The target is a lipid/polyisoprenoid-binding YceI-like domain-containing protein from Flavobacteriaceae.

Target sequence: MKNTYILLLCLFLTTLVSGQERFLTKTGTISFFSKLPLENIQAENSQVLSIVDATSGQMAIAILMQSFLFEKALMQEHFNENYVESDKYPKATFKGNIIDFKSIGVVEKKVQVVGMLEIHNESIEITIDALATKTADTLVMTGAFYINLSDFAVDIPSIVRNKIAQKIKISFLFNHKPYKK

Starting minibinder: EDEVIEVDYERDEDGRLVVRFEFAGETYTLIIYQDEDGDYRYELYDSNGNLVDDDTLLLIFELEKDNDGTYTFVLYIRKGNDFLILEVRDRDR

A model of the two together, with the target as the first chain:
Amino acid sequence: MKNTYILLLCLFLTTLVSGQERFLTKTGTISFFSKLPLENIQAENSQVLSIVDATSGQMAIAILMQSFLFEKALMQEHFNENYVESDKYPKATFKGNIIDFKSIGVVEKKVQVVGMLEIHNESIEITIDALATKTADTLVMTGAFYINLSDFAVDIPSIVRNKIAQKIKISFLFNHKPYKK
Amino acid sequence: EDEVIEVDYERDEDGRLVVRFEFAGETYTLIIYQDEDGDYRYELYDSNGNLVDDDTLLLIFELEKDNDGTYTFVLYIRKGNDFLILEVRDRDR
């Protein structure tokens, strides 16, 4: 069972409404690309759940591995059965913080997001550069980073290990909308 | 137009918060408790009393502290096109 730690926010009691604003999307987009000698692997998932605390910039993301779509059905089958083992490990997650969140406004700004990325039941701390803009109606975050398959215990057969790219480029686009309680 | 419901809880004999709610045509039981280190954890049970083992269900569980010092536990739950934000306010904190 994973431990979840949530940062607490406090508001004044006397005249203020208790509650916490969030930015939310249920249709965040994550794509990945891996260049291989015989065939490039490319997939996209537009069903990503992402939540950002509008005060602190704490961020939580949940990803269903079976929602990644490939052009070729056989490649999608291999991804789910042989690489990520989605029957056994159906979800990937990220929990972290957007650094200097309060400084994000209508002018696009480069920020860092630091947190724990879990894939295939392995958790790795990562730091990701993102481009962010924030208005009253949106929080948009986009960027790209690389992961190493070996960091997540994804099994690459030893006879081809030196012939297959181990680094995967992950691209994301999250267009959050505000949610108030 | 996401649905947000605030629900009351009961405490069981071990002091855990017990919440029943409806989602996607099924009744669930959410149990919230503190582990030995004082960290909040949860378990989700289906209508048969089994720990939920549904590969299509996405969950995010968060804890918020309100202005008056009370805690609110928030479960974001998604299955297919169904989505619910469940809020549980711990008035006993």

Every structure and binding outcome here comes from computational prediction, and none has been measured.

We begin with L59→A + F61→A + E64→L + E87→D. Binder L59 and F61 only graze the target, while E64 forms salt bridges with target R22 and K181, and E87 engages target R22, Y179 and K181. The set is predicted to diminish binding sharply, so the starting design remains the current lead. No reliable pose emerges, but removing one acid and shortening the other may weaken the hold on that basic patch.

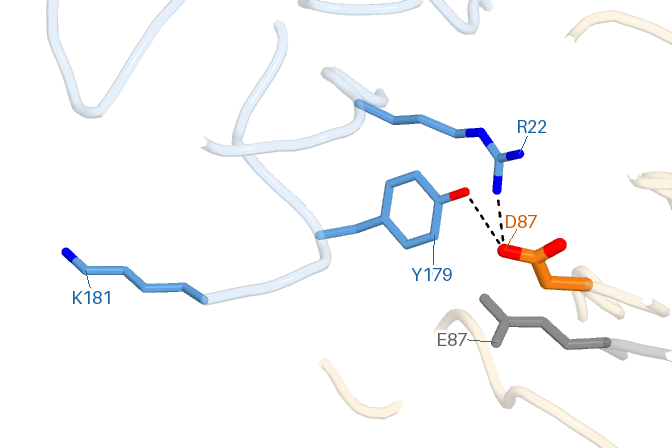
E87→D near target R22, Y179 and K181, with the old side chain gray, the new one orange and target residues blue. Each close-up shows one of several predicted models, with close polar atoms joined by dashes; the description keeps to bonds found in a majority of the models.

Step two is L57→I + I60→R. Binder L57 makes a backbone hydrogen bond to target K91, and I60 rests against target L49, I51, A60, I61 and A62. Predicted binding falls steeply, and the complex cannot be placed with confidence. Burying a charged arginine in that nonpolar patch is a plausible cause.

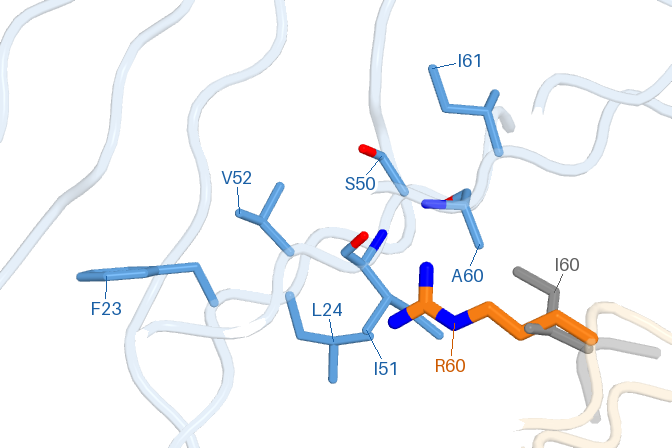
I60→R, overlaid on the earlier pose, near target I51, A60 and I61.

Next comes T56→N + E87→R. Binder T56 brushes target L64; E87 pairs with target R22, hydrogen-bonds to Y179 and leans on K181. This pair is predicted to boost binding and becomes the current lead. N56 lightly touches target L64 and Q66. R87 keeps the Y179 and K181 contacts but gives up the salt bridge and sits near a like charge. Binder E64 and Y76 add packing on target R22 and Y179, respectively, though the contacts do not clearly explain the gain.

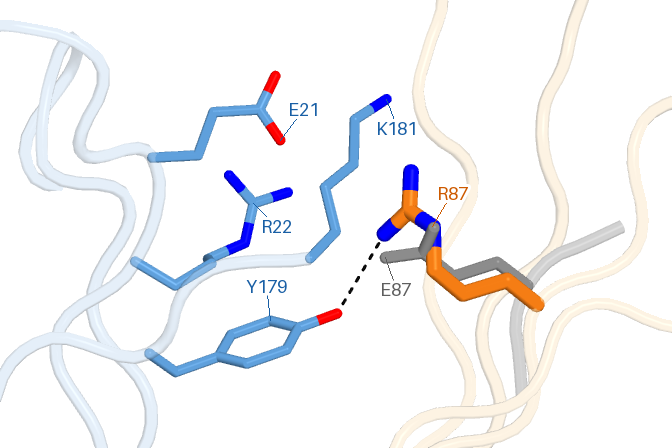
E87→R beside target R22, Y179 and K181.

Step four combines D2→Y + L58→N + E62→K + F83→L. Binder D2 and E62 form salt bridges with target K26 and R22, respectively. L58 lies on target A62, L64 and K91, and F83 on target L24, K26 and L49. We see a large predicted loss and no dependable pose. Lost charge pairing and reduced nonpolar contact could both contribute.

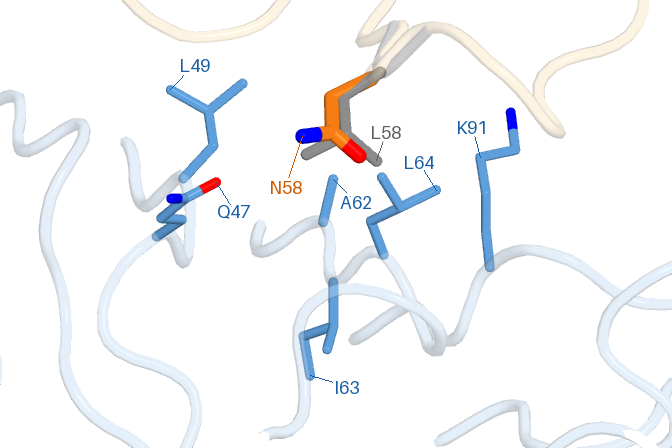
L58→N, overlaid on the earlier pose, near target A62, L64 and K91.

Now take N56→V + I60→M + E62→D + F83→Y. Binder N56 skims the target, I60 fills the nonpolar patch, E62 pairs with target R22, and F83 covers target L24, K26 and L49. Together the substitutions are predicted to diminish binding greatly. The pose is uncertain, but even these conservative changes may disturb a close fit.

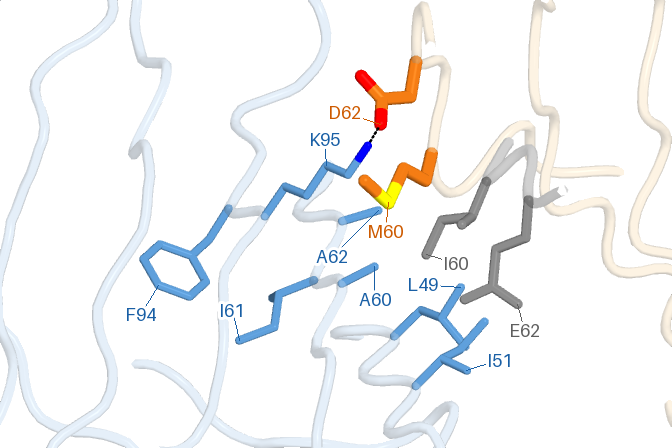
I60→M + E62→D near target L49, I51 and A62.

Step six is D55→E + F83→P. Binder D55 touches target P90, close to the like charge of target D87, and F83 still lies on target L24, K26 and L49. Modelled binding drops heavily, leaving no trustworthy pose. Proline removes the aromatic ring and a backbone hydrogen-bond donor, so it probably disrupts the strand.

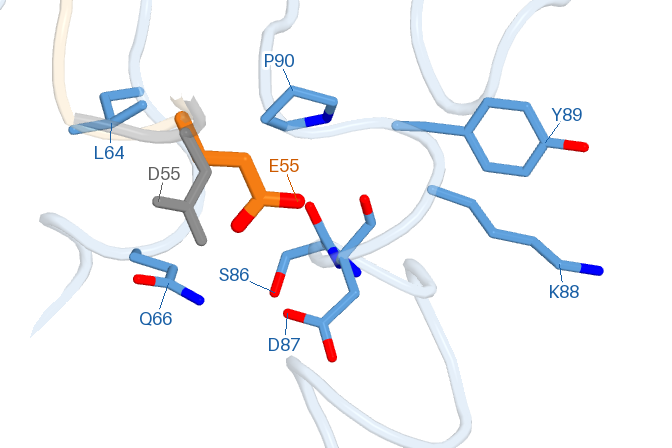
D55→E, overlaid on the earlier pose, near target D87 and P90.

With I60→F + Y76→T, we change neighboring binder strands. Both old residues contact target I51, and Y76 also reaches target Y179. The predicted result is much weaker binding, without a settled pose. Phenylalanine may crowd the nonpolar patch, while threonine is probably too short to replace the tyrosine.

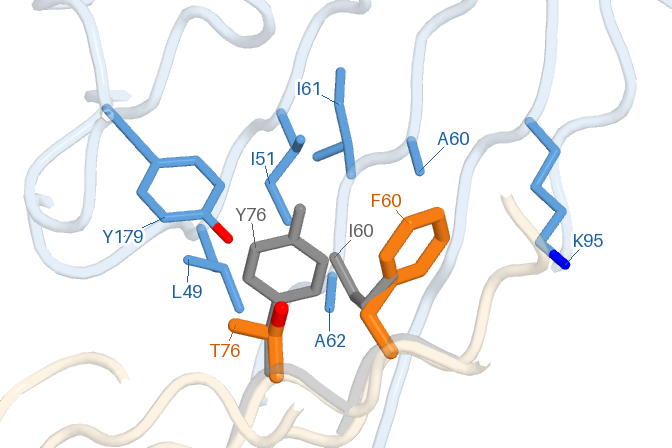
I60→F + Y76→T, overlaid on the earlier pose, near target I51, A62 and Y179.

Step eight is D53→E + R78→K. Binder D53 has no lasting target contact; R78 lies against target K26 and Q47 and hydrogen-bonds to their backbones. The substitutions are predicted to boost binding, and both enter the current lead. E53 stays clear of the target, while K78 rests on target K26 and hydrogen-bonds to Q47. Binder Y76 gains a hydrogen bond to target Y179, and binder D55 no longer sits close to target D87. The slimmer lysine may let the interface settle better, although it is not tested alone.

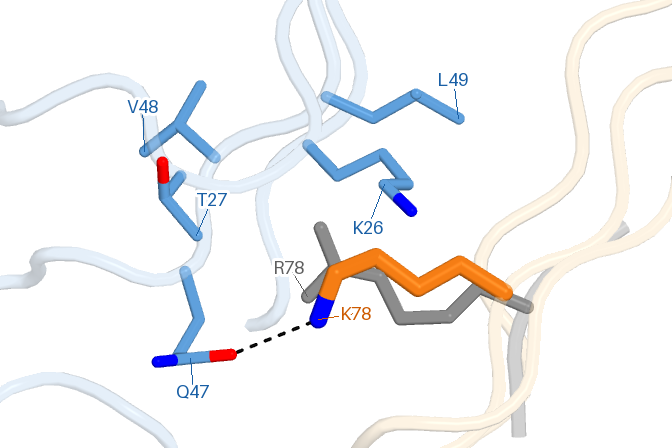
R78→K beside target K26, Q47 and L49.

We move to E53→W + L59→E + F61→W + Y76→Q. Binder E53 is off the interface, L59 and F61 are at its fringe, and Y76 contacts target I51 and Y179. A severe loss of binding is predicted, with no credible pose. Losing the tyrosine ring is one candidate cause, and the other changes might unsettle the binder's fold.

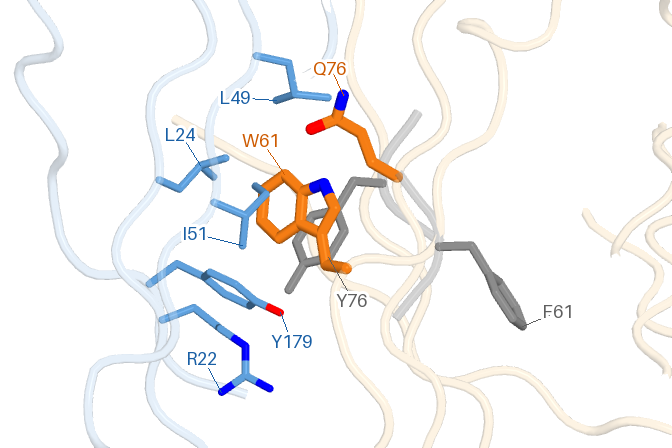
F61→W + Y76→Q, overlaid on the earlier pose, near target L49, I51 and Y179.

Step ten is N67→D + Y76→K. Binder N67 makes no consistent contact, whereas Y76 bridges target I51 and Y179. This is predicted to diminish binding drastically. No firm pose is available, but lysine would put a flexible cation near target R22, where a ring seems better suited.

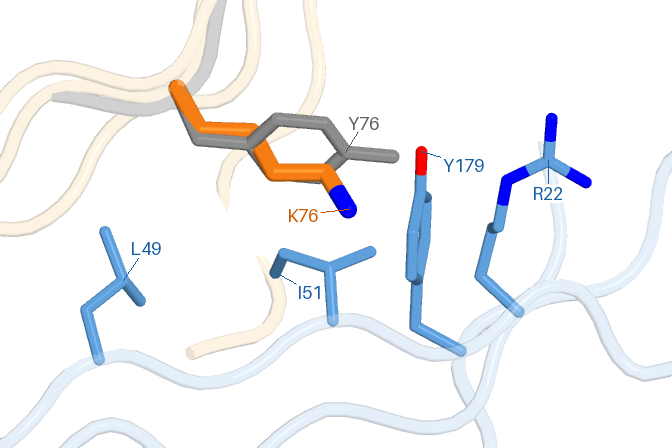
Y76→K, overlaid on the earlier pose, near target R22, I51 and Y179.

Consider I60→L + F61→Y. Binder I60 occupies the patch around target I51 and A62, and F61 grazes target K95. Predicted binding declines, and the current lead stands. L60 touches the same residues as before, Y61 has no stable contact, and binder E64 stops packing against target R22. The contacts explain little, though isoleucine's branching may suit this strand better.

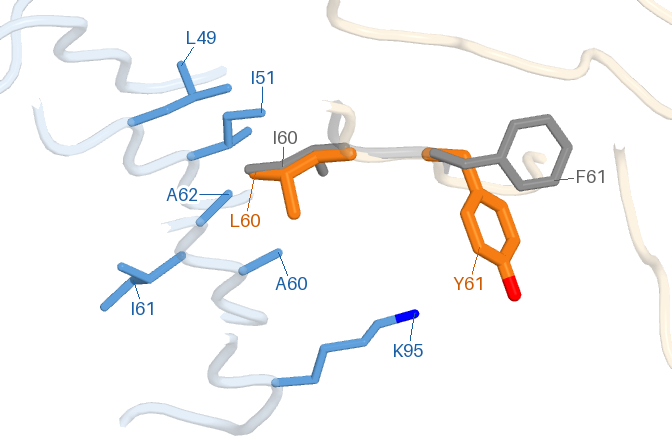
I60→L + F61→Y near target I51, A62 and K95.

Step twelve is L59→Y + R87→W. Binder L59 brushes target A62 and K91, and R87 lies along target K181. Binding is expected to suffer badly, and the pose becomes unreliable. Either bulky ring might be hard to accommodate.

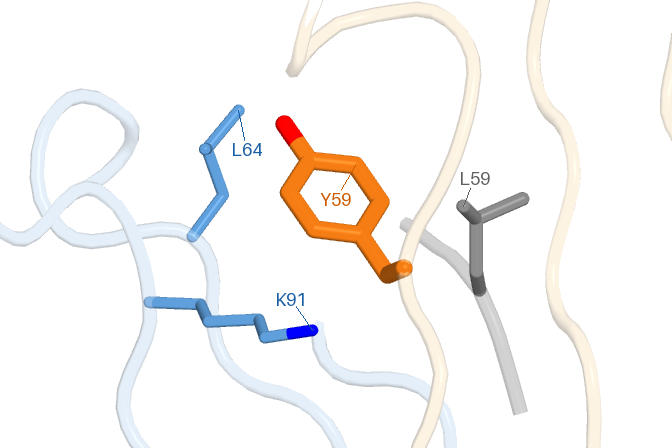
L59→Y near target L64 and K91.

Then comes V4→Y + L58→V + D66→Q + N67→E. Binder V4 touches target Y179, L58 spans target L49, A62, I63, L64 and K91, and D66 and N67 make no regular contact. The combination is predicted to diminish binding. Y4 extends to target K181, but V58 retains only target L49 and A62, and binder Y76 loses target Y179. Valine's shorter reach is a likely contributor.

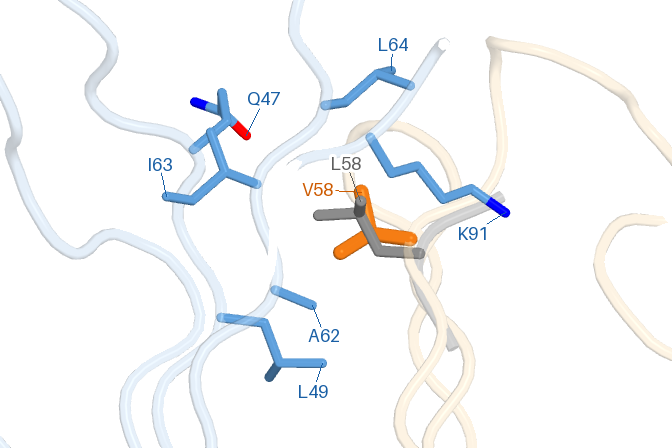
L58→V among target L49, A62, I63, L64 and K91.

Step fourteen is N67→E + K78→L. Binder N67 is free of the target, while K78 contacts target K26 and Q47. Computed binding is far weaker. E67 picks up target V17 and L78 still touches target K26, but the hydrogen bonds to target Q47 and, from binder Y76, to target Y179 disappear. Position 78 appears to need a hydrogen-bond donor.

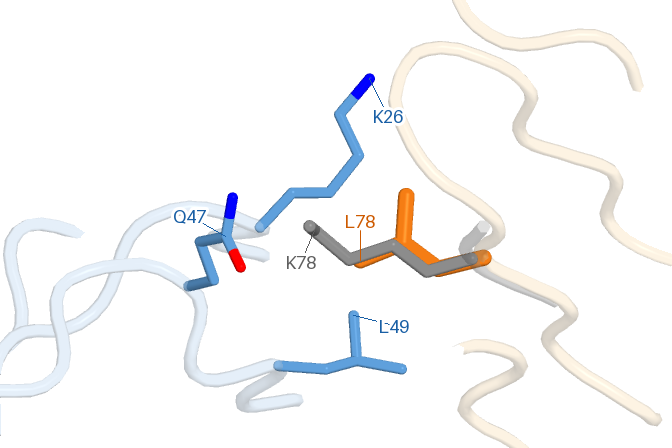
K78→L beside target K26, Q47 and L49.

Next is D66→H + Y76→I. Binder D66 has no persistent contact, and Y76 packs against target I51 and Y179, hydrogen-bonding to the latter. Here the prediction is a steep decline in binding. H66 grazes target V17, and I76 contacts target L49 and I51 but misses Y179. Nonpolar packing alone apparently cannot replace tyrosine's reach and hydroxyl.

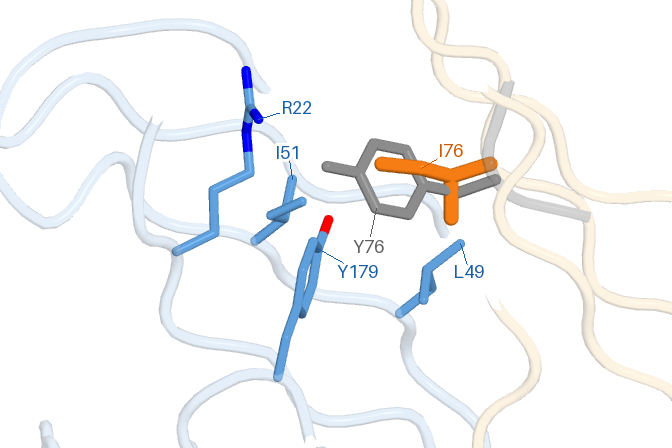
Y76→I among target L49, I51 and Y179.

Step sixteen is E62→I + V74→E + K78→R + R87→E. Binder E62 pairs with target R22, V74 skims target Y179, K78 contacts target K26 and Q47, and R87 rests on target K181. The set is predicted to diminish binding. Yet I62 packs on target I51, E74 forms salt bridges with target R22 and K181, and E87 also pairs with target K181. Restoring R78 and E87 reverses parts of both earlier gains, which may outweigh these contacts.

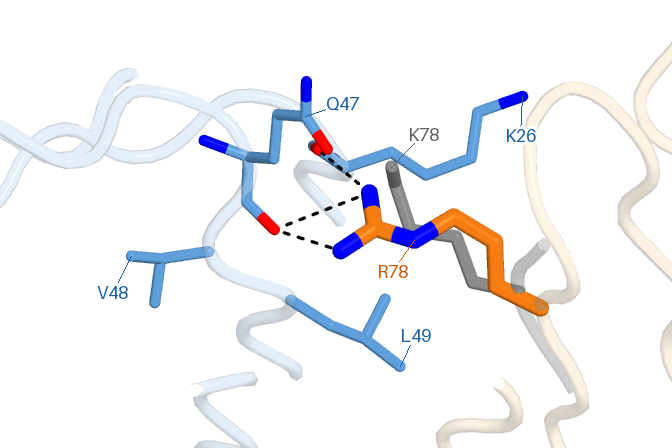
K78→R beside target K26, Q47 and L49.

Step seventeen is A24→I + E62→I + L63→H + V74→D. Binder A24 and L63 make no sustained contact, E62 pairs with target R22, and V74 skims target Y179. These substitutions are predicted to boost binding, and all are kept. I24 and H63 stay off the interface, I62 packs against target R22 and I51, and D74 forms a salt bridge with target R22. Moving the acid probably preserves charge pairing while extending the nonpolar surface. The previous step has a similar arrangement, so the benefit may depend on keeping K78 or R87, or on the other differences.

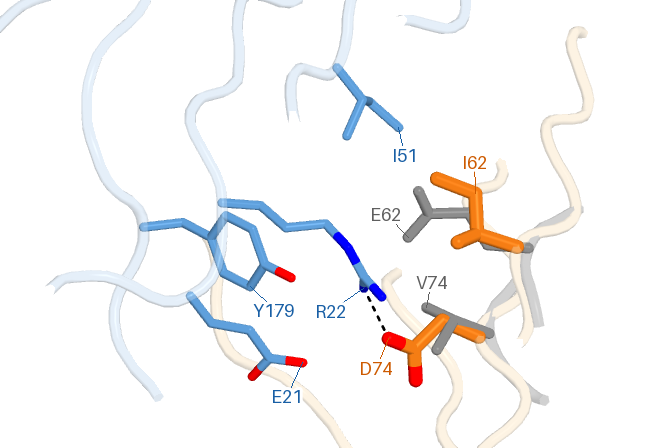
E62→I + V74→D near target R22, I51 and Y179.

That design is the best overall, with a confidently modelled interface and much stronger predicted binding than the start. It carries A24→I + D53→E + T56→N + E62→I + L63→H + V74→D + R78→K + E87→R.

Final sequence: EDEVIEVDYERDEDGRLVVRFEFIGETYTLIIYQDEDGDYRYELYDSNGNLVEDDNLLLIFIHEKDNDGTYTFDLYIKKGNDFLILRVRDRDR

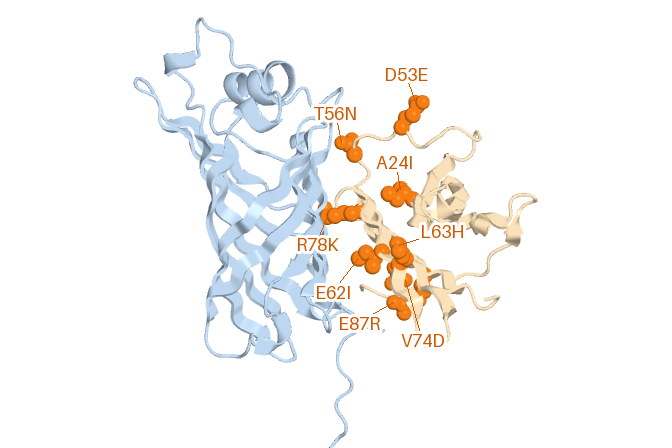
The final complex, with the target pale blue, the binder pale orange and the changed side chains as orange spheres.

So what does this target want? The predictions favor a nonpolar binder strand, with leucine at 58 and isoleucines at 60 and 62, covering the surface around target L49, I51, A62 and L64. Alongside it, they favor tyrosine at binder 76 to link target I51 and Y179, phenylalanine at 83 against target L24, K26 and L49, and lysine at 78 to hydrogen-bond with target Q47. Acids at binder 64 and 74 pair with target R22, and one at binder 2 pairs with target K26.

Because substitutions always come in groups, each preference is an inference. Still, the predictions argue against replacing binder I60, Y76 or F83, shortening L58, or removing the donor at 78. They also caution against adding salt bridges for their own sake, since the best design has arginine at binder 87, close to the like charge of target R22.